Client: The target is a DUF2200 domain-containing protein: MAFSKVYPLYIKKAERKNRTKEEVDQVIRWLTGYTQAGLEKQIKRECDFETFFAQAPAINPNVSLIKGVVCGVRVEEVEDPLMQRIRFLDKLIDELAKGKTMEKILRS

The starting nanobody, numbered sequentially like the target, is: QGQLVESGGGLVQPGGSLRLSCADAGSLFEFSNHAWYRQAPGKERELVARIFYYGDINYADFVKGRFTISRDNAKSTLYLQMNSLKPEDTAMYYCAREDPFDDDDGIYWGQGTRVTVSA

Folding the sequences together gives this model.
Amino acid sequence: MAFSKVYPLYIKKAERKNRTKEEVDQVIRWLTGYTQAGLEKQIKRECDFETFFAQAPAINPNVSLIKGVVCGVRVEEVEDPLMQRIRFLDKLIDELAKGKTMEKILRS
Amino acid sequence: QGQLVESGGGLVQPGGSLRLSCADAGSLFEFSNHAWYRQAPGKERELVARIFYYGDINYADFVKGRFTISRDNAKSTLYLQMNSLKPEDTAMYYCAREDPFDDDDGIYWGQGTRVTVSA
Repeated sequence: MAFSKVYPLYIKKAERKNRTKEEVDQVIRWLTGYTQAGLEKQIKRECDFETFFAQAPAINPNVSLIKGVVCGVRVEEVEDPLMQRIRFLDKLIDELAKGKTMEKILRS
Repeated sequence: QGQLVESGGGLVQPGGSLRLSCADAGSLFEFSNHAWYRQAPGKERELVARIFYYGDINYADFVKGRFTISRDNAKSTLYLQMNSLKPEDTAMYYCAREDPFDDDDGIYWGQGTRVTVSA
């Protein structure tokens, strides 16, 4: 599954709730440590999710603070590291779409 | 919204097998999560199995390796292979599309197919 095929769907979900592409990109950069330019390069490369996270400069250590359910899955209980990172991203975008502030979404 | 149509239910003896199918005409089938739920009379609808768009699978504890969820993206069809059936598995079985990119985190339900397990 190419990350570049899913990325527009994240944007559309957020924009339907009056959130912005910039906010979606902030969430992704917080999670992965990519710069904006680095993120855009990976989208243009059409890399898959595995490569996208494997080449991430630094998974944010505060992902340990991400807890809760998205699409029937408790994200902190996911055992496979790649699947958990995908679920973390899904969870954070869901929070964005539900109106949480960036300060609450971007755990510190 | 698409149409979700289940088939494959029926009457079967304990220890028997059934294969349920769910045709999903949704335009984003491969980007959706799909699930089987069941509801016995007088009980709440409960998750049986879920398959995520990136391929991960979760089973309810009561499944205990007896059921296998799968899907064919080319045919837009979800499956549940049910083996070693027990009377307690008697229920209406529903397929669901769980669209993580929908505005309301919507769940789209089929009409259900009945499974009866009795001697």

Consultant: Every structure and effect on binding here is computed rather than measured.

Client: How would you describe the impact of P100I with D105N?

Consultant: Positive, most likely, so this mutant becomes the incumbent, our best design so far. In CDR3, Ile100 keeps proline's contacts with target Lys13 and Cys71. Asp105 formed salt bridges with target Lys13 and Lys98 but sat near negative Asp94; Asn105 hydrogen-bonds to Lys13 and Asp94. Relieving that repulsion may help, though neither replacement is tested alone.

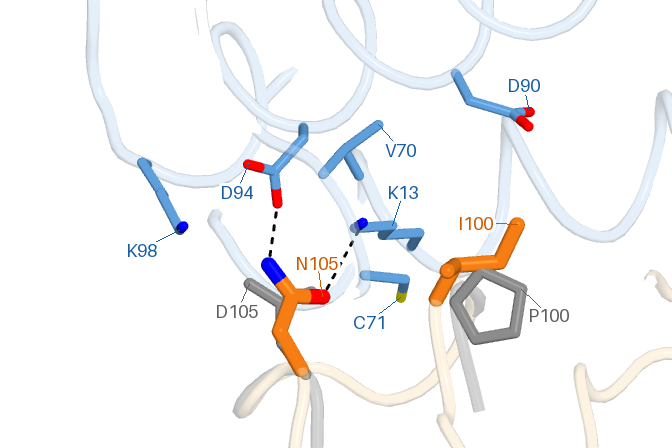
D105N and P100I (old side chains gray, new orange) near target Lys13, Cys71, Asp94 and Lys98 (blue). Only one of the repeated predictions is pictured each time, with dashes for its possible hydrogen bonds; the text counts only contacts that most of the models share.

Client: Does Y53H bind less or more avidly than the incumbent?

Consultant: Far less avidly, the prediction says. Tyr53 in CDR2 rests against target Val6 and Asp90 and hydrogen-bonds to Tyr10 and Asp90. The mutant has no reliable binding pose, perhaps because histidine is too short to make those bonds.

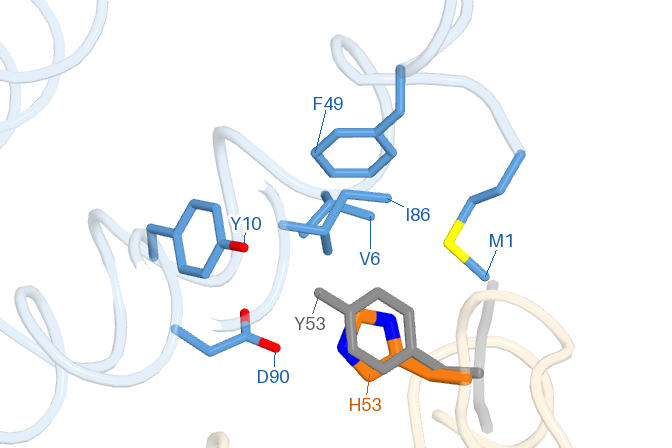
Y53H near target Val6, Tyr10 and Asp90.

Client: Rank Y54K against the incumbent: which binds more strongly?

Consultant: The incumbent, by a wide predicted margin. Binder Tyr54 lies against target Met83, Ile86 and Arg87, hydrogen-bonding to the last. With lysine, the binder cannot be placed confidently. A positive charge probably suits neither the hydrophobic patch nor the arginine.

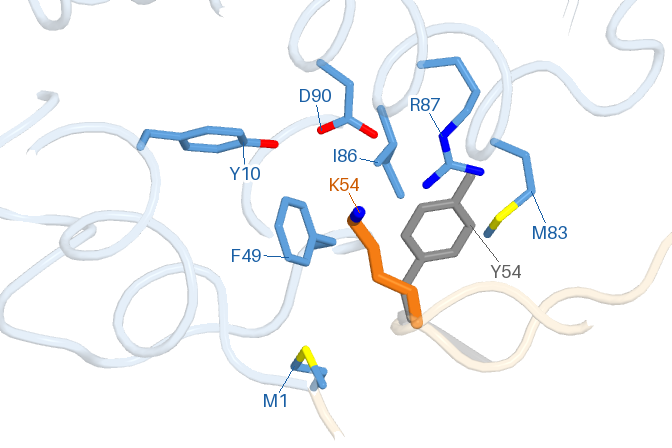
Y54K near target Met83, Ile86 and Arg87.

Client: Estimate whether R50W with D56N improves, impairs or maintains binding.

Consultant: Likely maintains, so the incumbent stays. Arg50 only grazed the target's Cys71 to Val73 loop, whereas Trp50 packs against Cys71. Asn56 keeps target Met83 but loses the salt bridge to Arg87, and some packing disappears elsewhere. Gains and losses may cancel.

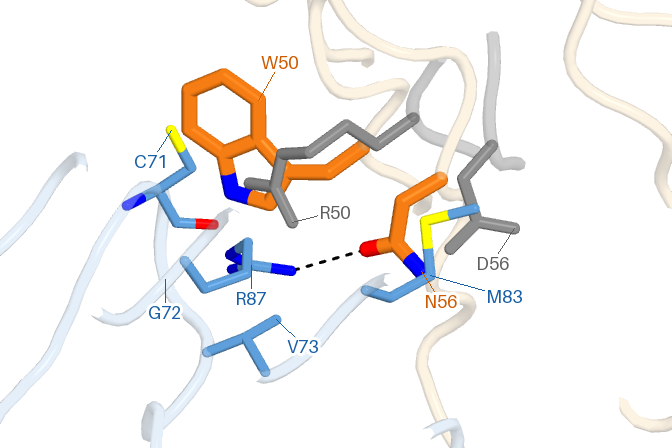
R50W and D56N near target Cys71, Met83 and Arg87.

Client: If we swap in D56G and F101H, does the binder hold on any differently?

Consultant: Not really, as modelled, and neither is kept. Gly56 gives up the bridge to target Arg87 and hardly reaches Met83. His101 loses target Val6 but retains Leu9, Tyr10 and the backbone hydrogen bond to Arg16. The bridge seems dispensable here, and another ring passable at 101.

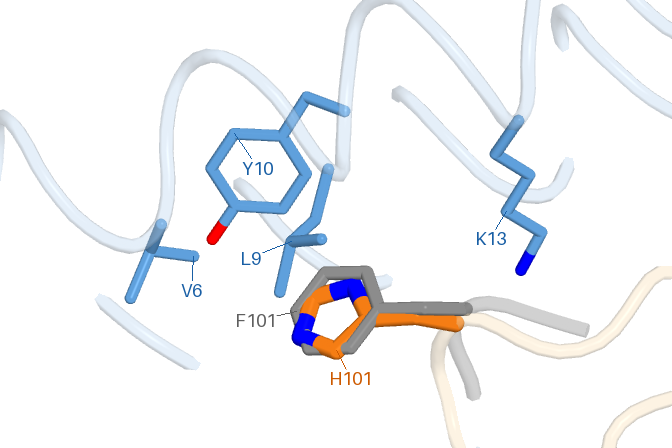
F101H near target Val6, Leu9 and Tyr10.

Client: What is the impact of Y53V with N105D?

Consultant: Strongly negative, most likely, and no dependable pose emerges. Valine cannot make tyrosine's hydrogen bonds to target Tyr10 and Asp90, while Asp105 would return a negative charge beside target Asp94. Both could contribute.

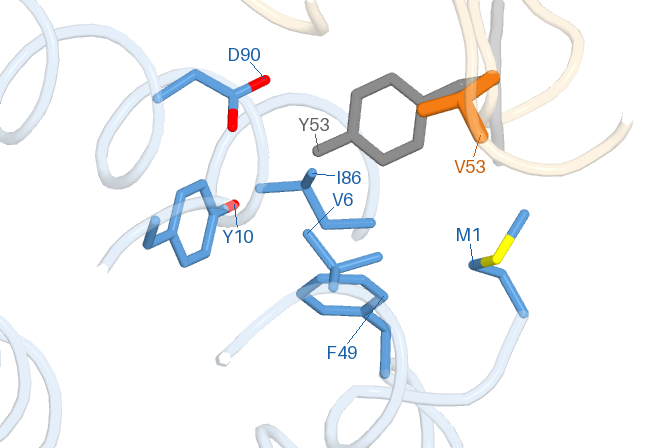
Y53V near target Val6, Tyr10 and Asp90.

Client: Does Y54R with D104R bind less or more avidly?

Consultant: Far less avidly in the prediction, which leaves the pose uncertain. Binder Asp104 only brushed target Lys17, though arginine might repel it. Arg54 replaces the ring against target Met83, Ile86 and Arg87 with a positive charge, echoing Y54K, but the two effects cannot be separated.

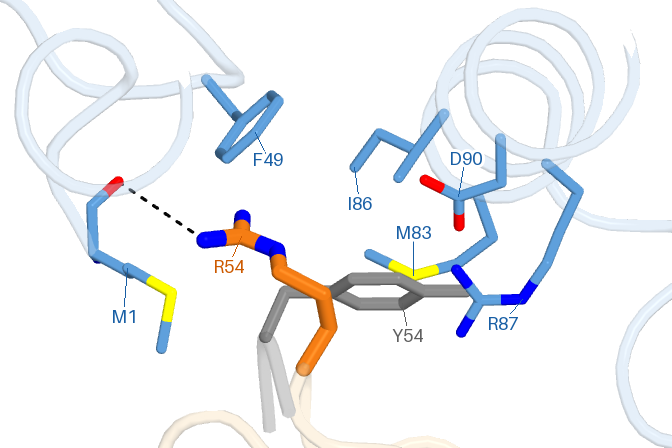
Y54R near target Met83, Ile86 and Arg87.

Client: Which binds more strongly, F52E with F101K or the incumbent?

Consultant: The incumbent is predicted to be far stronger; the mutant finds no convincing pose. Phe52 lay against target Val73 and Arg87, and Phe101 against target Val6, Leu9 and Tyr10. Charged side chains presumably cover these largely nonpolar surfaces poorly.

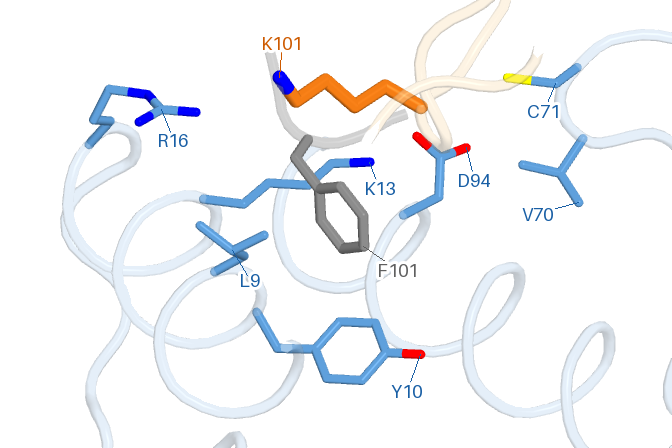
F101K, with the mutant laid onto the earlier design's pose, near target Leu9, Tyr10 and Lys13.

Client: Would F31L with Y53F improve, impair or maintain binding?

Consultant: Likely impair. In CDR1, Leu31 keeps target Met1 and Leu9 but loses Lys5 and Val6. Phe53 touches target Met1 and Val6 but, lacking the hydroxyl, cannot hydrogen-bond to Tyr10 or Asp90. Either loss could explain the decline.

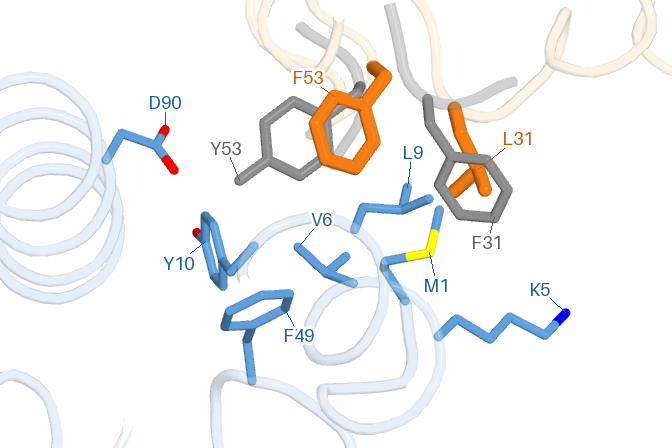
Y53F and F31L near target Met1, Val6, Leu9, Tyr10 and Asp90.

Client: Does swapping in F101L and N105K change the binder's hold?

Consultant: Yes, it is expected to loosen. Leu101 keeps target Leu9 but trades Val6 and Tyr10 for Lys12. Lys105 loses asparagine's hydrogen bonds to target Lys13 and Asp94 and finds no stable partner. Binder Asp103 also ends up near target Asp94, possibly adding repulsion.

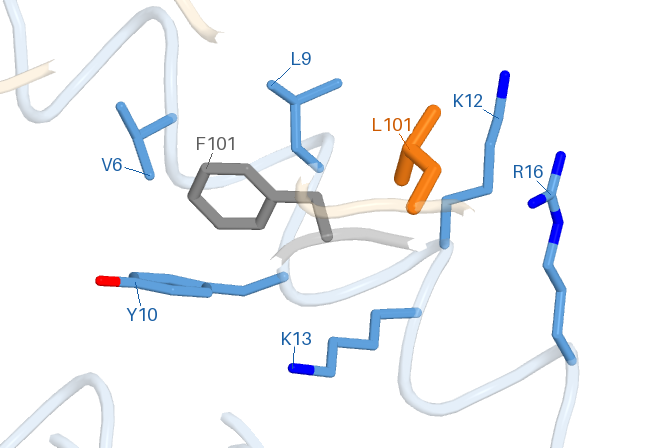
F101L near target Val6, Leu9, Tyr10 and Lys12.

Client: How would you describe the impact of D56E with D103P?

Consultant: Positive, most likely, and this becomes the incumbent. Pro103 keeps aspartate's packing against target Arg16 and Lys17, adds Lys13, and may stiffen CDR3. Glu56 still touches target Met83 but lacks the Arg87 bridge, and binder Phe101 loses its backbone bond to target Arg16. Neither replacement can take sole credit.

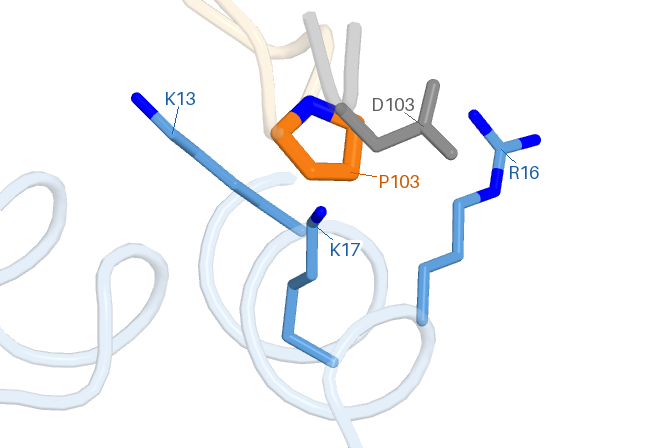
D103P near target Lys13, Arg16 and Lys17.

Client: Does L28D with I100L bind less or more avidly than this incumbent?

Consultant: Less avidly, as computed. Leu28 skimmed target Leu9, and Asp28 makes no lasting contact. Leu100 retains target Lys13, Cys71 and Asp90 but loses Val70. Isoleucine's branching may fit better, or the charge at 28 may be costly. Renewed bonds from binder Tyr54 and Glu56 to target Arg87 do not compensate.

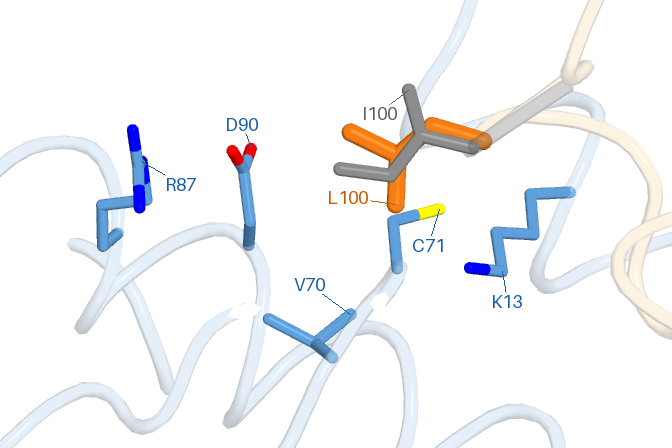
I100L near target Val70, Cys71 and Asp90.

Client: Rank H34M with G106N against the incumbent: which is stronger?

Consultant: Neither; their predicted binding looks equivalent, so the incumbent stays. Neither position steadily touches the target, before or after. Elsewhere, binder Tyr53 gains target Phe49, and binder Asn105 switches a hydrogen bond from target Lys13 to Lys98.

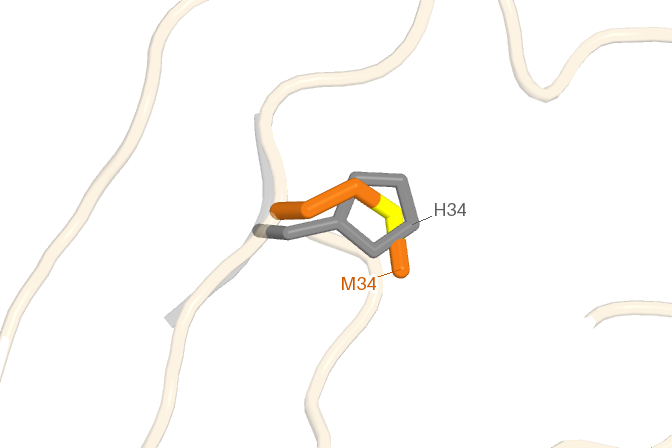
H34M, with no target residue close enough to draw.

Client: Estimate whether N58I improves, impairs or maintains binding.

Consultant: Likely improves, and it joins the incumbent. Its own contacts don't explain why: Asn58 grazed target Val73, and Ile58 grazes target Arg87. The effect may be indirect, since binder Tyr54 and Glu56 regain their bonds to Arg87 and binder Glu98 meets target Cys71, although binder Tyr54 and Ile100 shed some packing.

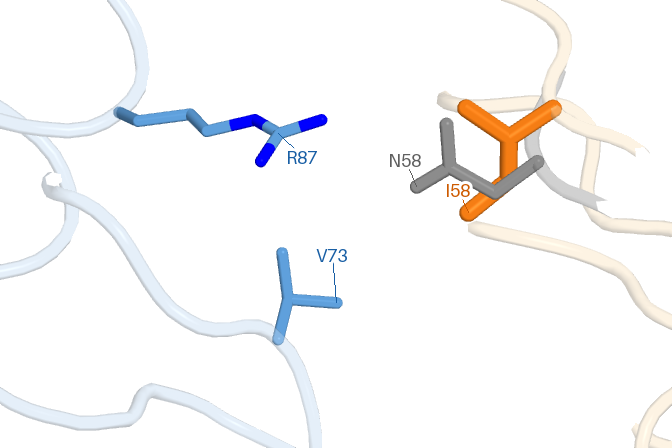
N58I near target Val73 and Arg87.

Client: With R50S and F101V, does the binder hold on any differently?

Consultant: Yes, its predicted hold is far weaker. Ser50 exchanges arginine's packing against target Val73 for a hydrogen bond to the Cys71 backbone. Val101 keeps target Leu9 and gains a backbone bond to Arg16, but loses Val6 and Tyr10. Leu101 lost those too, suggesting a ring matters, though neither replacement came alone.

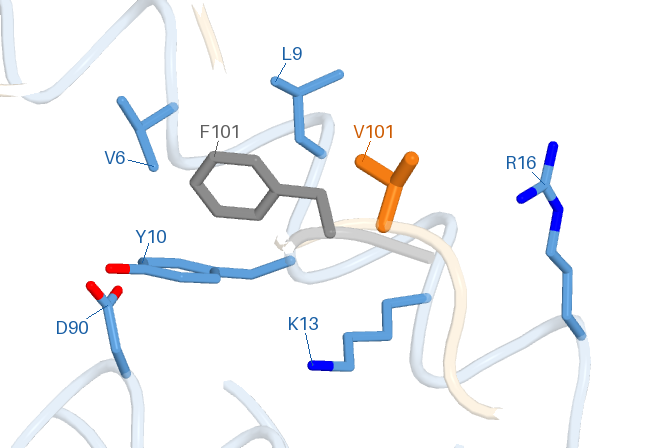
F101V near target Val6, Leu9 and Tyr10.

Client: What is the impact of F31E with P103E?

Consultant: Strongly negative, most likely. Glu31 keeps only target Leu9, abandoning Met1, Lys5 and Val6. Glu103 touches target Arg16 and Lys17 without forming salt bridges, and loses proline's Lys13 packing and backbone bond to Lys98. Fit seems to matter more here than opposite charge.

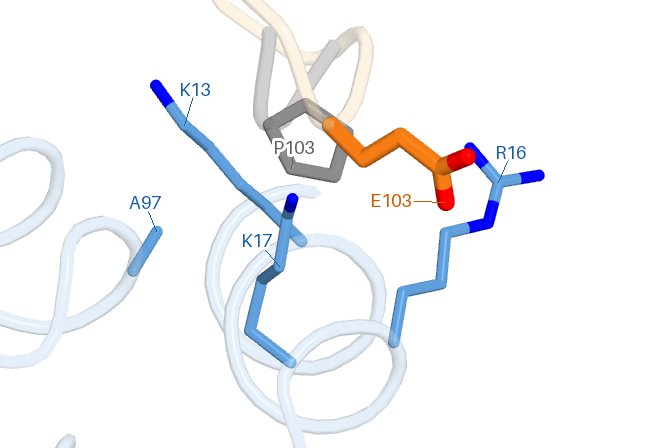
P103E near target Lys13, Arg16 and Lys17.

Client: Which design is best overall?

Consultant: The one carrying D56E, N58I, P100I, D103P and D105N, predicted to bind far better than the start, with a confidently modelled interface: QGQLVESGGGLVQPGGSLRLSCADAGSLFEFSNHAWYRQAPGKERELVARIFYYGEIIYADFVKGRFTISRDNAKSTLYLQMNSLKPEDTAMYYCAREDIFDPDNGIYWGQGTRVTVSA

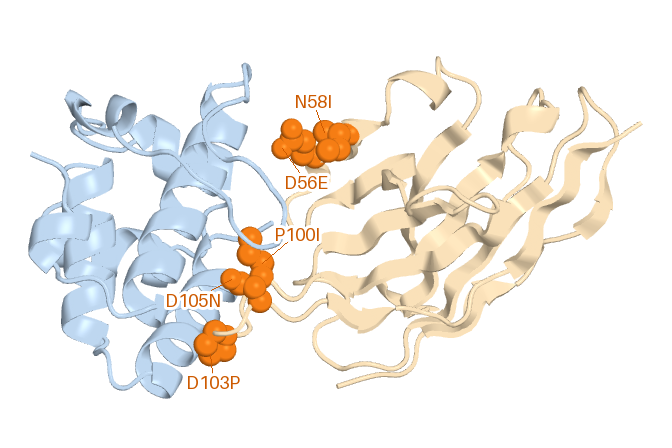
The final complex, target pale blue and binder pale orange, with side chains that differ from the start as orange spheres.

Client: What does this target want from a binder?

Consultant: The predictions favor aromatic side chains against its helices: binder Phe31 and Phe101 over target Val6 and Leu9, Tyr53 bonding to target Tyr10 and Asp90, and Tyr54 against target Met83, Ile86 and Arg87, with binder Phe52 alongside. The evidence is clearest for the tyrosines, each replaced on its own.

Around that core they favor Ile58 and, from paired replacements, Glu56 near target Arg87, Ile100 against target Val70, Pro103 against target Lys13, Arg16 and Lys17, and neutral Asn105 beside target Asp94. They argue against putting charged or small aliphatic side chains in place of the rings, and against assuming that a basic target patch needs an acidic partner.